# A helical minibinder for a sigma-70 region 2 protein

The starting design is a 65-residue minibinder, two helices joined by a loop, lying against a mostly helical surface. Its target is an RNA polymerase sigma-70 region 2 domain-containing protein from Actinomycetes.

Target sequence: MTEDVEAAVAATFRQEWSRVVATLIRTTGDWDLAEECAQDAFTRALARWPQDGVPRRPGAWIVTTARNRAVDRLRRRSVEAGKLRELALLGAGPDSEPVREYLTRRLAEVTG

Starting binder: SEALERLLSKLRKQDEEIKEEFIRVFKEEHGGSGLSSDELEVMAKYVFKRTYRSFLERLEREFGN

Backbone model:
């Protein structure tokens, strides 16, 4: 990691971190997901910018990277939710209590 | 590494400014939530403390020696 990349990441963090995290929390309703996606964007910048150079618009790069990660993570969750519902329809047995508790807790976090 | 330590130092010097910006932006983004400004501020402070600490720890884990 070079001084140019270090300075660009620090400046971009100051400029973008707050908006990226807060926006992802609002649009996804998932604080853990938002945190991870914002972190992924910045850690990816630290890994790639020394090799590829700092982008012309570092803030836009971070926002796009974080948003794309969130979309990917949400798509994976939709597939998993569909699989769980499919198993329930096949009569896999009553295992709704742990799942219901999880969903209730997550809804409370989003609405609280 | 020396470069990682310089980055962490720059971020920590800015942490109060980043915190205040986060609180302001969080309240803007969730203004339609039905929560009061005081409730949003409490949530924003909690989210900031957790999220910022977690990021610094991840940097140490992934880029520290």
């Amino acid at each position: 990691m070079t001084e140019d990349v270090e300075a660009a990441v620090a400046a971009t963090f100051r400029q973008e971190w707050s908006r990226v995290v807060a926006t992802l929390i609002r649009t996804t309703g998932d604080w853990d997901l938002a945190e991870e996606c914002a972190q992924d964007a910045f850690t990816r910048a630290l890994a790639r910018w020394p090799q590829d150079g700092v982008p012309r618009r570092p803030g836009a790069w971070i926002v796009t990277t974080a948003r794309n990660r969130a979309v990917d993570r949400l798509r994976r969750r939709s597939v998993e939710a569909g699989k769980l519902r499919e198993l329930a329809l096949l009569g896999a047995g009553p295992d709704s209590e742990p799942v219901r508790e999880y969903l209730t807790r997550r809804l409370a976090e989003v609405t609280g | 590494s020396e470069a990682l330590e310089r980055l962490l130092s720059k971020l920590r010097k800015q942490d109060e400014e980043i915190k205040e910006e986060f609180i302001r932006v969080f309240k803007e983004e969730h203004g339609g939530s039905g929560l009061s400004s005081d409730e949003l501020e409490v949530m924003a402070k909690y989210v900031f403390k957790r999220t910022y600490r977690s990021f610094l720890e991840r940097l140490e884990r992934e880029f520290g020696n």

The binder's first helix runs from the target's Met1 past Phe13 to Arg26. Its second covers the target's Trp31 and continues along Glu35, Gln39 and Leu46. All structures and binding outcomes here are computed estimates, and none has been measured.

Each step makes one or more swaps in the template, the best binder so far, and is judged against it.

## Step 1: E62G

What is the expected effect of E62G on binding?

It is expected to diminish binding, so the template stays. The binder's Glu62 only grazes target Thr43, and glycine makes no lasting contact. Binder Leu7 also loses target Leu46. Since glycine favors helices poorly, the end of the second helix may loosen.

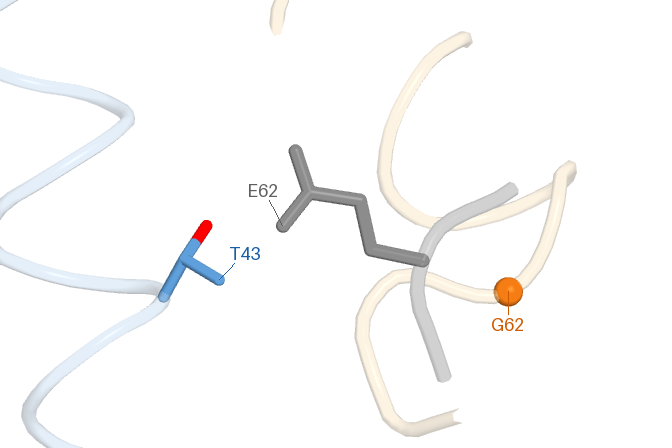
E62G near target Thr43, with the old side chain gray, the new one orange and target residues blue. These views use one predicted model apiece and draw its polar contacts as dashes; the text goes by what most predictions agree on, which may be fewer bonds.

## Step 2: E21D and E29K

How does the variant with E21D and E29K bind compared with the template?

It is predicted to bind far more weakly, with no reliable placement. Binder Glu21 merely brushes target Ser18, but Glu29 forms salt bridges with target Arg19 and Arg26 and a hydrogen bond with Thr23. Lysine would put positive charge beside those arginines, a likely cause, though neither swap is tested alone.

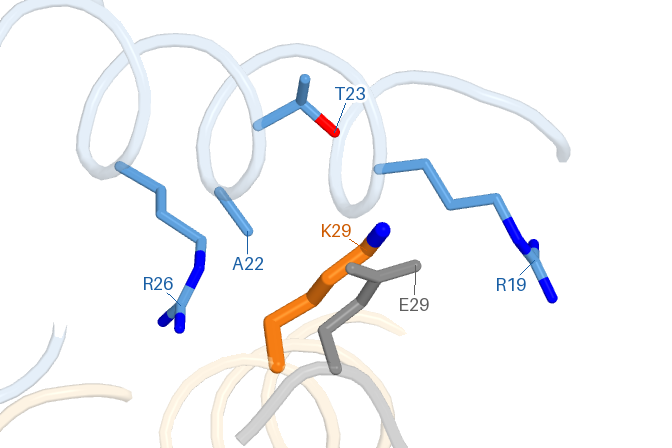
E29K with target Arg19, Ala22, Thr23 and Arg26.

## Step 3: Q14M and G31S

Does the variant with Q14M and G31S lose affinity for the target?

No, it gains predicted affinity and becomes the template. Binder Gln14 rests on target Arg14, while methionine also reaches Ala10, plausibly a good use of its flexible, nonpolar chain. Neither glycine nor serine at loop position 31 holds onto the target. The gain belongs to the pair.

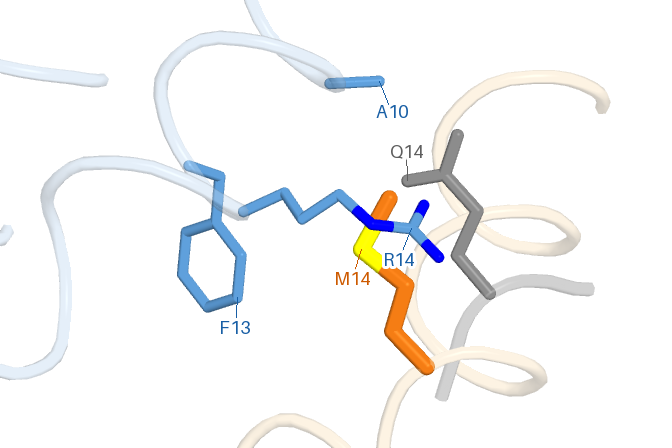
Q14M with target Ala10, Phe13 and Arg14.

## Step 4: E17W

Is E17W harmful or helpful to the complex?

It is predicted to be helpful and is carried forward. Binder position 17 gives up its salt bridge with target Arg14 but still lies against it, and binder Met14 gains target Phe13. An aromatic face can sit well on arginine, which may offset the lost charge pair.

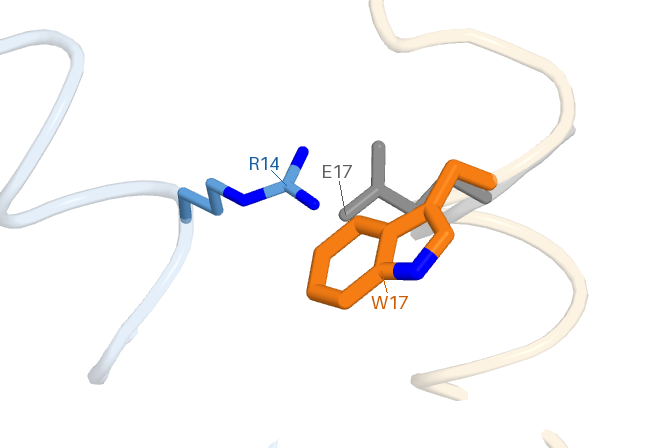
E17W beside target Arg14.

## Step 5: Y52W, F55Q and R58S

How would you characterize the impact of Y52W, F55Q and R58S on the bound state?

The modelled bound state is greatly destabilized, and its arrangement becomes uncertain. In the template, binder Tyr52 covers target Phe13 and Trp17, Phe55 meets Phe13, Gln39 and Phe42, and Arg58 pairs with Asp40. The swaps enlarge one ring, remove another and delete a charge, so blame cannot be apportioned.

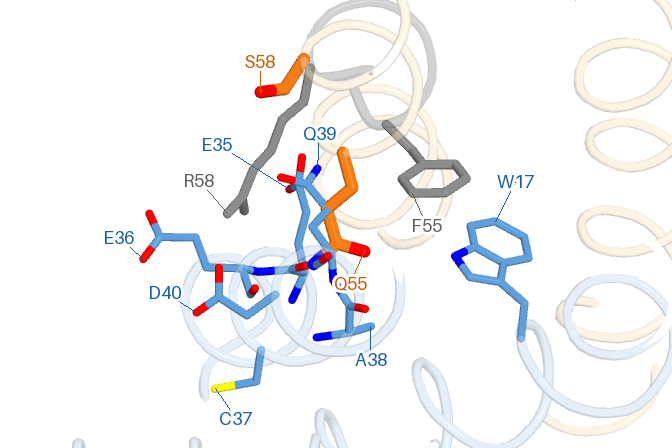
F55Q and R58S laid onto the earlier design's pose, with target Trp17 and Glu35 through Asp40.

## Step 6: L35I and F55W

What should L35I and F55W do to binding?

They are expected to diminish it sharply. Leucine and isoleucine at binder loop position 35 both touch target Leu103. Tryptophan at 55 keeps target Phe13 and Gln39 but loses Phe42, and binder Ser54 loses its hydrogen bond to Gln39. The larger ring may fit badly, although L35I could contribute.

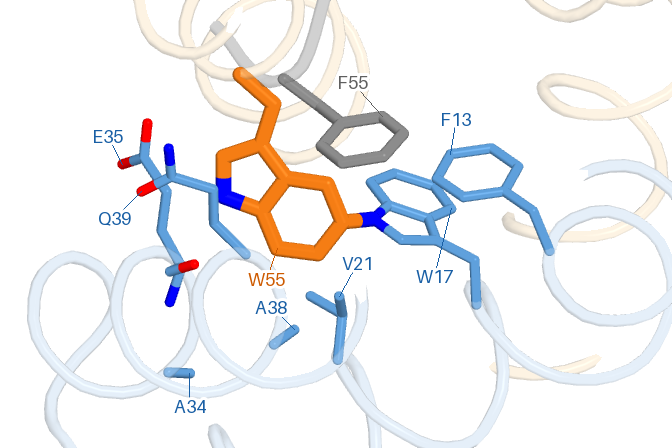
F55W among target Phe13, Trp17, Val21, Glu35 and Gln39.

## Step 7: Y52L

How tightly does the Y52L variant bind relative to the template?

It is predicted to bind more weakly and is set aside. Leucine keeps target Phe13 but lacks tyrosine's reach to target Trp17, which also loses binder Ile18 and Phe22. Thinner packing around that ring may be costly in this template.

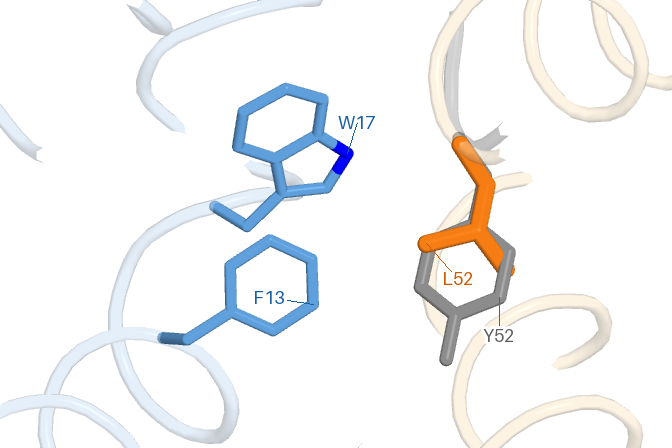
Y52L with target Phe13 and Trp17.

## Step 8: W17E and R50K

Do W17E and R50K cost the binder affinity?

Yes, predicted affinity is lost. Binder Glu17 restores the salt bridge with target Arg14, while Met14 loses target Phe13. Lysine at 50 keeps arginine's salt bridges with target Asp32 and Glu35. Undoing step 4 could account for the decline, leaving the effect of R50K unclear.

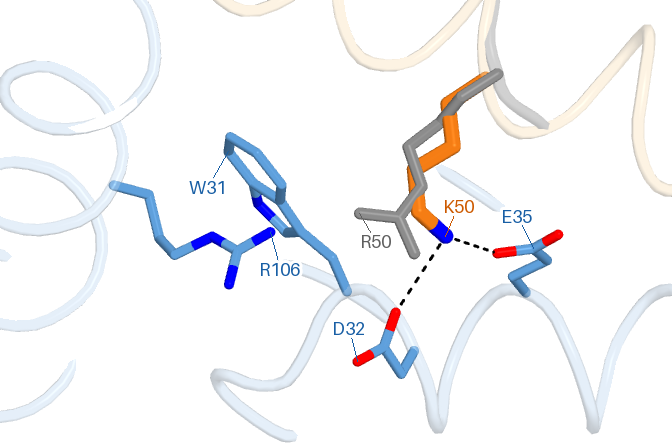
R50K with target Trp31, Asp32, Glu35 and Arg106.

## Step 9: F26Y, F48I and S54A

Do F26Y, F48I and S54A help or harm the complex?

They are predicted to be very harmful, leaving no trustworthy docking. Binder Phe26 sits on target Ala22 and Ile25, a nonpolar patch that may resist a hydroxyl. Binder Phe48 touches target Trp17, and Ser54 makes hydrogen bonds to Glu35 and Gln39 that alanine cannot. Any of the swaps could contribute.

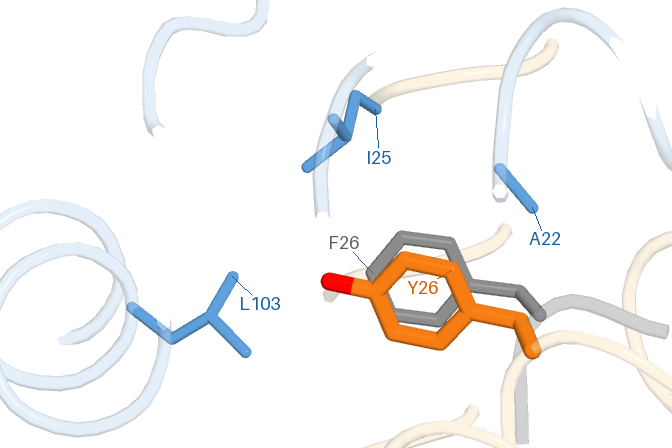
F26Y laid onto the earlier design's pose, with target Ala22, Ile25 and Leu103.

## Step 10: W17E, F48H and Y52L

What becomes of the bound state with W17E, F48H and Y52L?

It is predicted to be stabilized, and this variant becomes the template. Binder Glu17 again pairs with target Arg14. His48 and Leu52 both give up target Trp17, with Leu52 keeping Phe13. These contacts do not explain the gain.

Y52L alone fared worse, as did W17E alongside R50K. F48H is the new ingredient, but it is never tested alone, so the combination takes the credit.

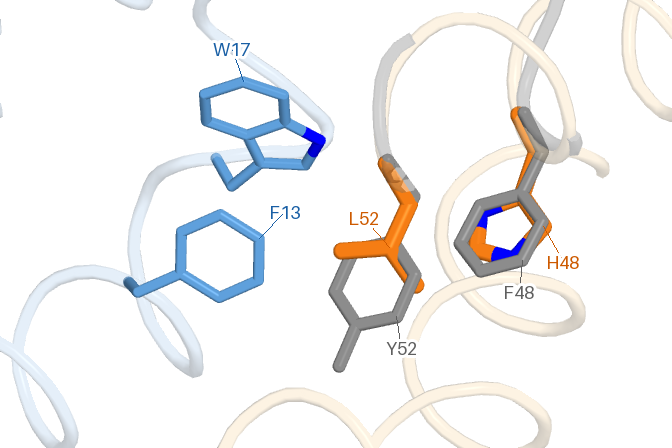
Y52L and F48H with target Phe13 and Trp17.

## Step 11: F22Y and F63Y

What effect are F22Y and F63Y expected to have on binding?

They are expected to diminish it greatly. Binder Tyr22 keeps phenylalanine's packing on target Ser18, Val21 and Ala22, but its backbone hydrogen bond with Ser18 disappears. Tyr63 keeps target Leu46 and hydrogen-bonds to the Thr43 backbone, yet loses packing on Thr43 and Ala47. Either added hydroxyl may disturb a close fit.

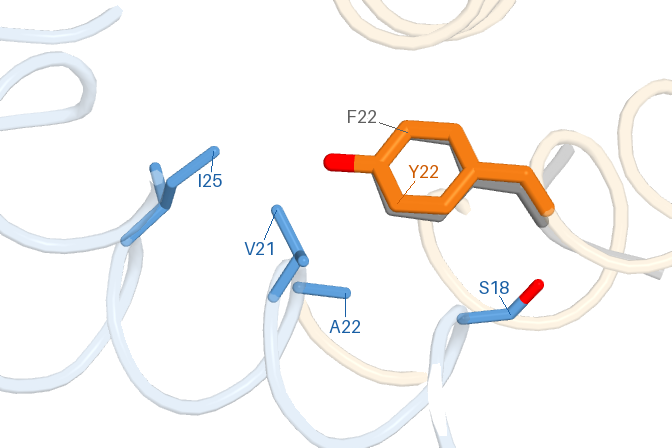
F22Y with target Ser18, Val21, Ala22 and Ile25.

## Step 12: L11P, F22M and Y46F

How does the variant with L11P, F22M and Y46F compare with the template?

Its predicted binding is far weaker, with no dependable bound structure. Binder Leu11 touches target Phe13 from within the first helix, which proline would probably distort. The other swaps remove the ring lying on target Val21 and the hydroxyl from a tyrosine against target Trp31 and Val110. Their separate effects are unknown.

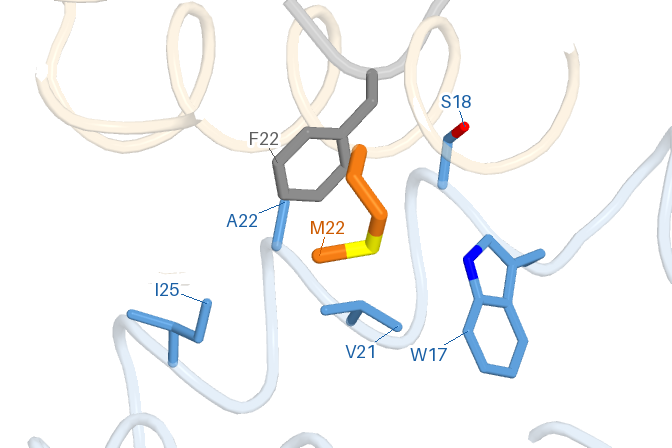
F22M laid onto the earlier design's pose, with target Trp17, Ser18, Val21, Ala22 and Ile25.

## Step 13: V47A

Does the V47A variant lose affinity?

No, predicted affinity is roughly preserved, and the template keeps valine. Alanine at binder position 47 still touches target Trp31, suggesting that a small nonpolar side chain suffices.

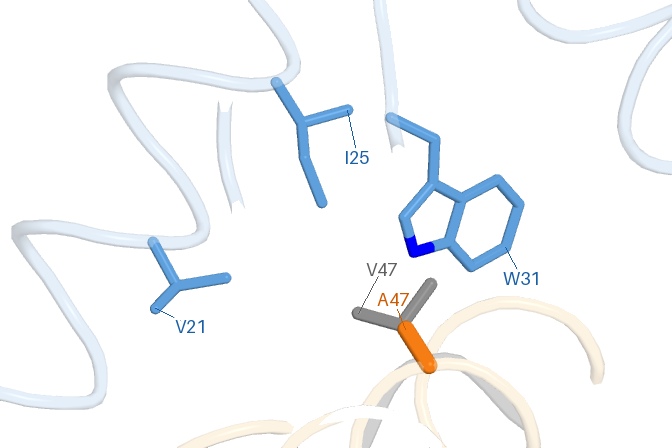
V47A with target Val21, Ile25 and Trp31.

## Step 14: E17S and T51E

Are E17S and T51E harmful or helpful?

They are predicted to be severely harmful, and the binder cannot be placed with confidence. Serine cannot form binder Glu17's salt bridge with target Arg14, though step 4 improved without it. Binder Thr51 lies against target Trp17 and Glu35, where glutamate would add bulk and like charge. That makes T51E the likelier, though unproven, cause.

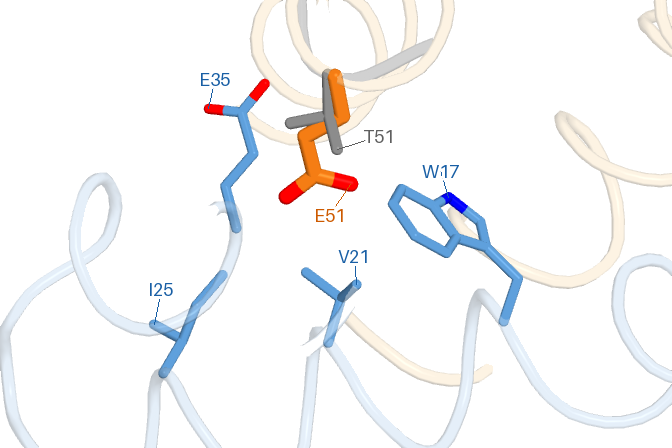
T51E with target Trp17, Val21, Ile25 and Glu35.

## Step 15: V47A and F63V

How do V47A and F63V affect the bound state?

The modelled bound state is destabilized. Binder Ala47 again touches target Trp31, but Val63 loses phenylalanine's hold on target Thr43, Leu46 and Ala47. Because V47A alone is about neutral, F63V is the probable cause: valine seems too short to cover this patch.

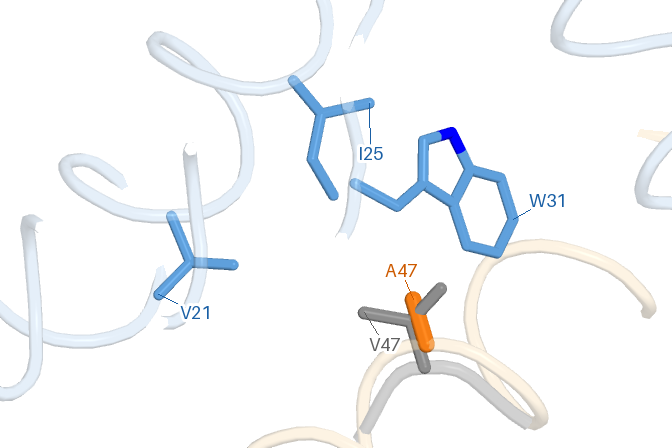
V47A with target Val21, Ile25 and Trp31.

## Step 16: L59R

What is the expected effect of L59R on binding?

It is expected to diminish binding greatly, so the template stays. Binder Leu59 only skims target Thr43 and Leu46, and arginine makes no stable contact. Binder Leu4 and Leu7 also lose target Met1. Leucine may help seat the helices, but the contacts do not explain so large a drop.

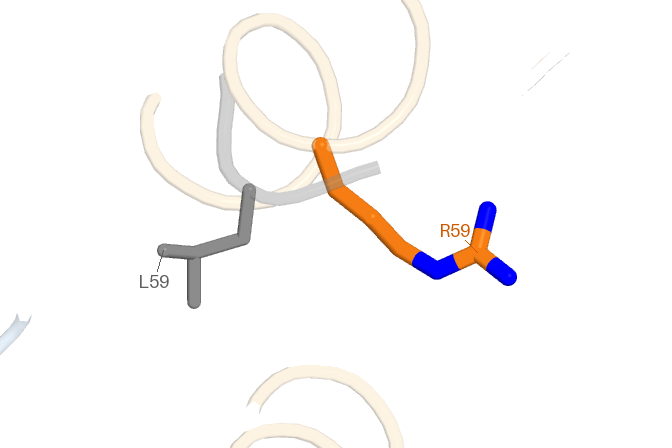
L59R, with the old binder laid onto the new pose and no target residue close enough to draw.

## The resulting design

The best design comes from step 10 and carries Q14M, G31S, F48H and Y52L, with position 17 back at glutamate. It is predicted to bind far better than the starting design, with a confidently modelled interface.

Final binder: SEALERLLSKLRKMDEEIKEEFIRVFKEEHSGSGLSSDELEVMAKYVHKRTLRSFLERLEREFGN

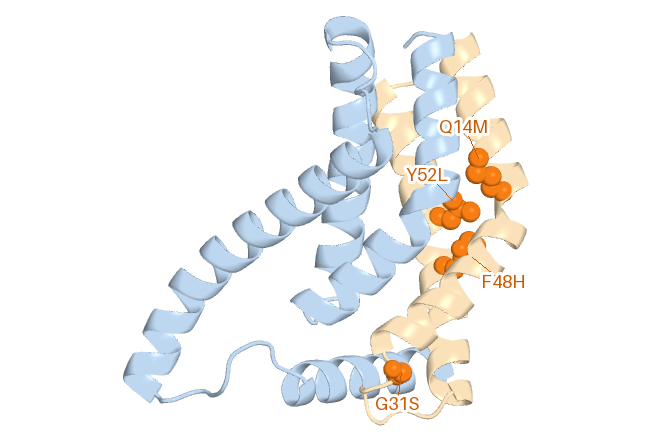
The final complex, with the target pale blue, the binder pale orange and side chains that differ from the start as orange spheres.

## What this target wants

The predictions favor nonpolar packing along both helices. Binder Leu7, Leu11, Met14, Ile18 and Leu52 cover the region around target Ala10 and Phe13, while Leu35, Val42 and Met43 meet the target's Leu103 and Leu107 patch. Phenylalanine is favored at binder positions 22, 26, 55 and 63, with the clearest evidence at 63. Position 47 accepts valine or alanine.

They also favor complementary polar groups: binder Glu29 against target Arg19 and Arg26, Arg50 against Asp32 and Glu35, Arg58 against Asp40, and Ser54 against Glu35 and Gln39. Facing target Arg14, binder position 17 can be glutamate or tryptophan, and the choices at 17, 48 and 52 are best judged together.

The predictions argue against glycine at binder position 62 and arginine at 59, although both sites hardly touch the target. With less certainty, because the swaps came in groups, they discourage proline at 11, lysine at 29, glutamate at 51, and larger or more polar replacements for the four phenylalanines.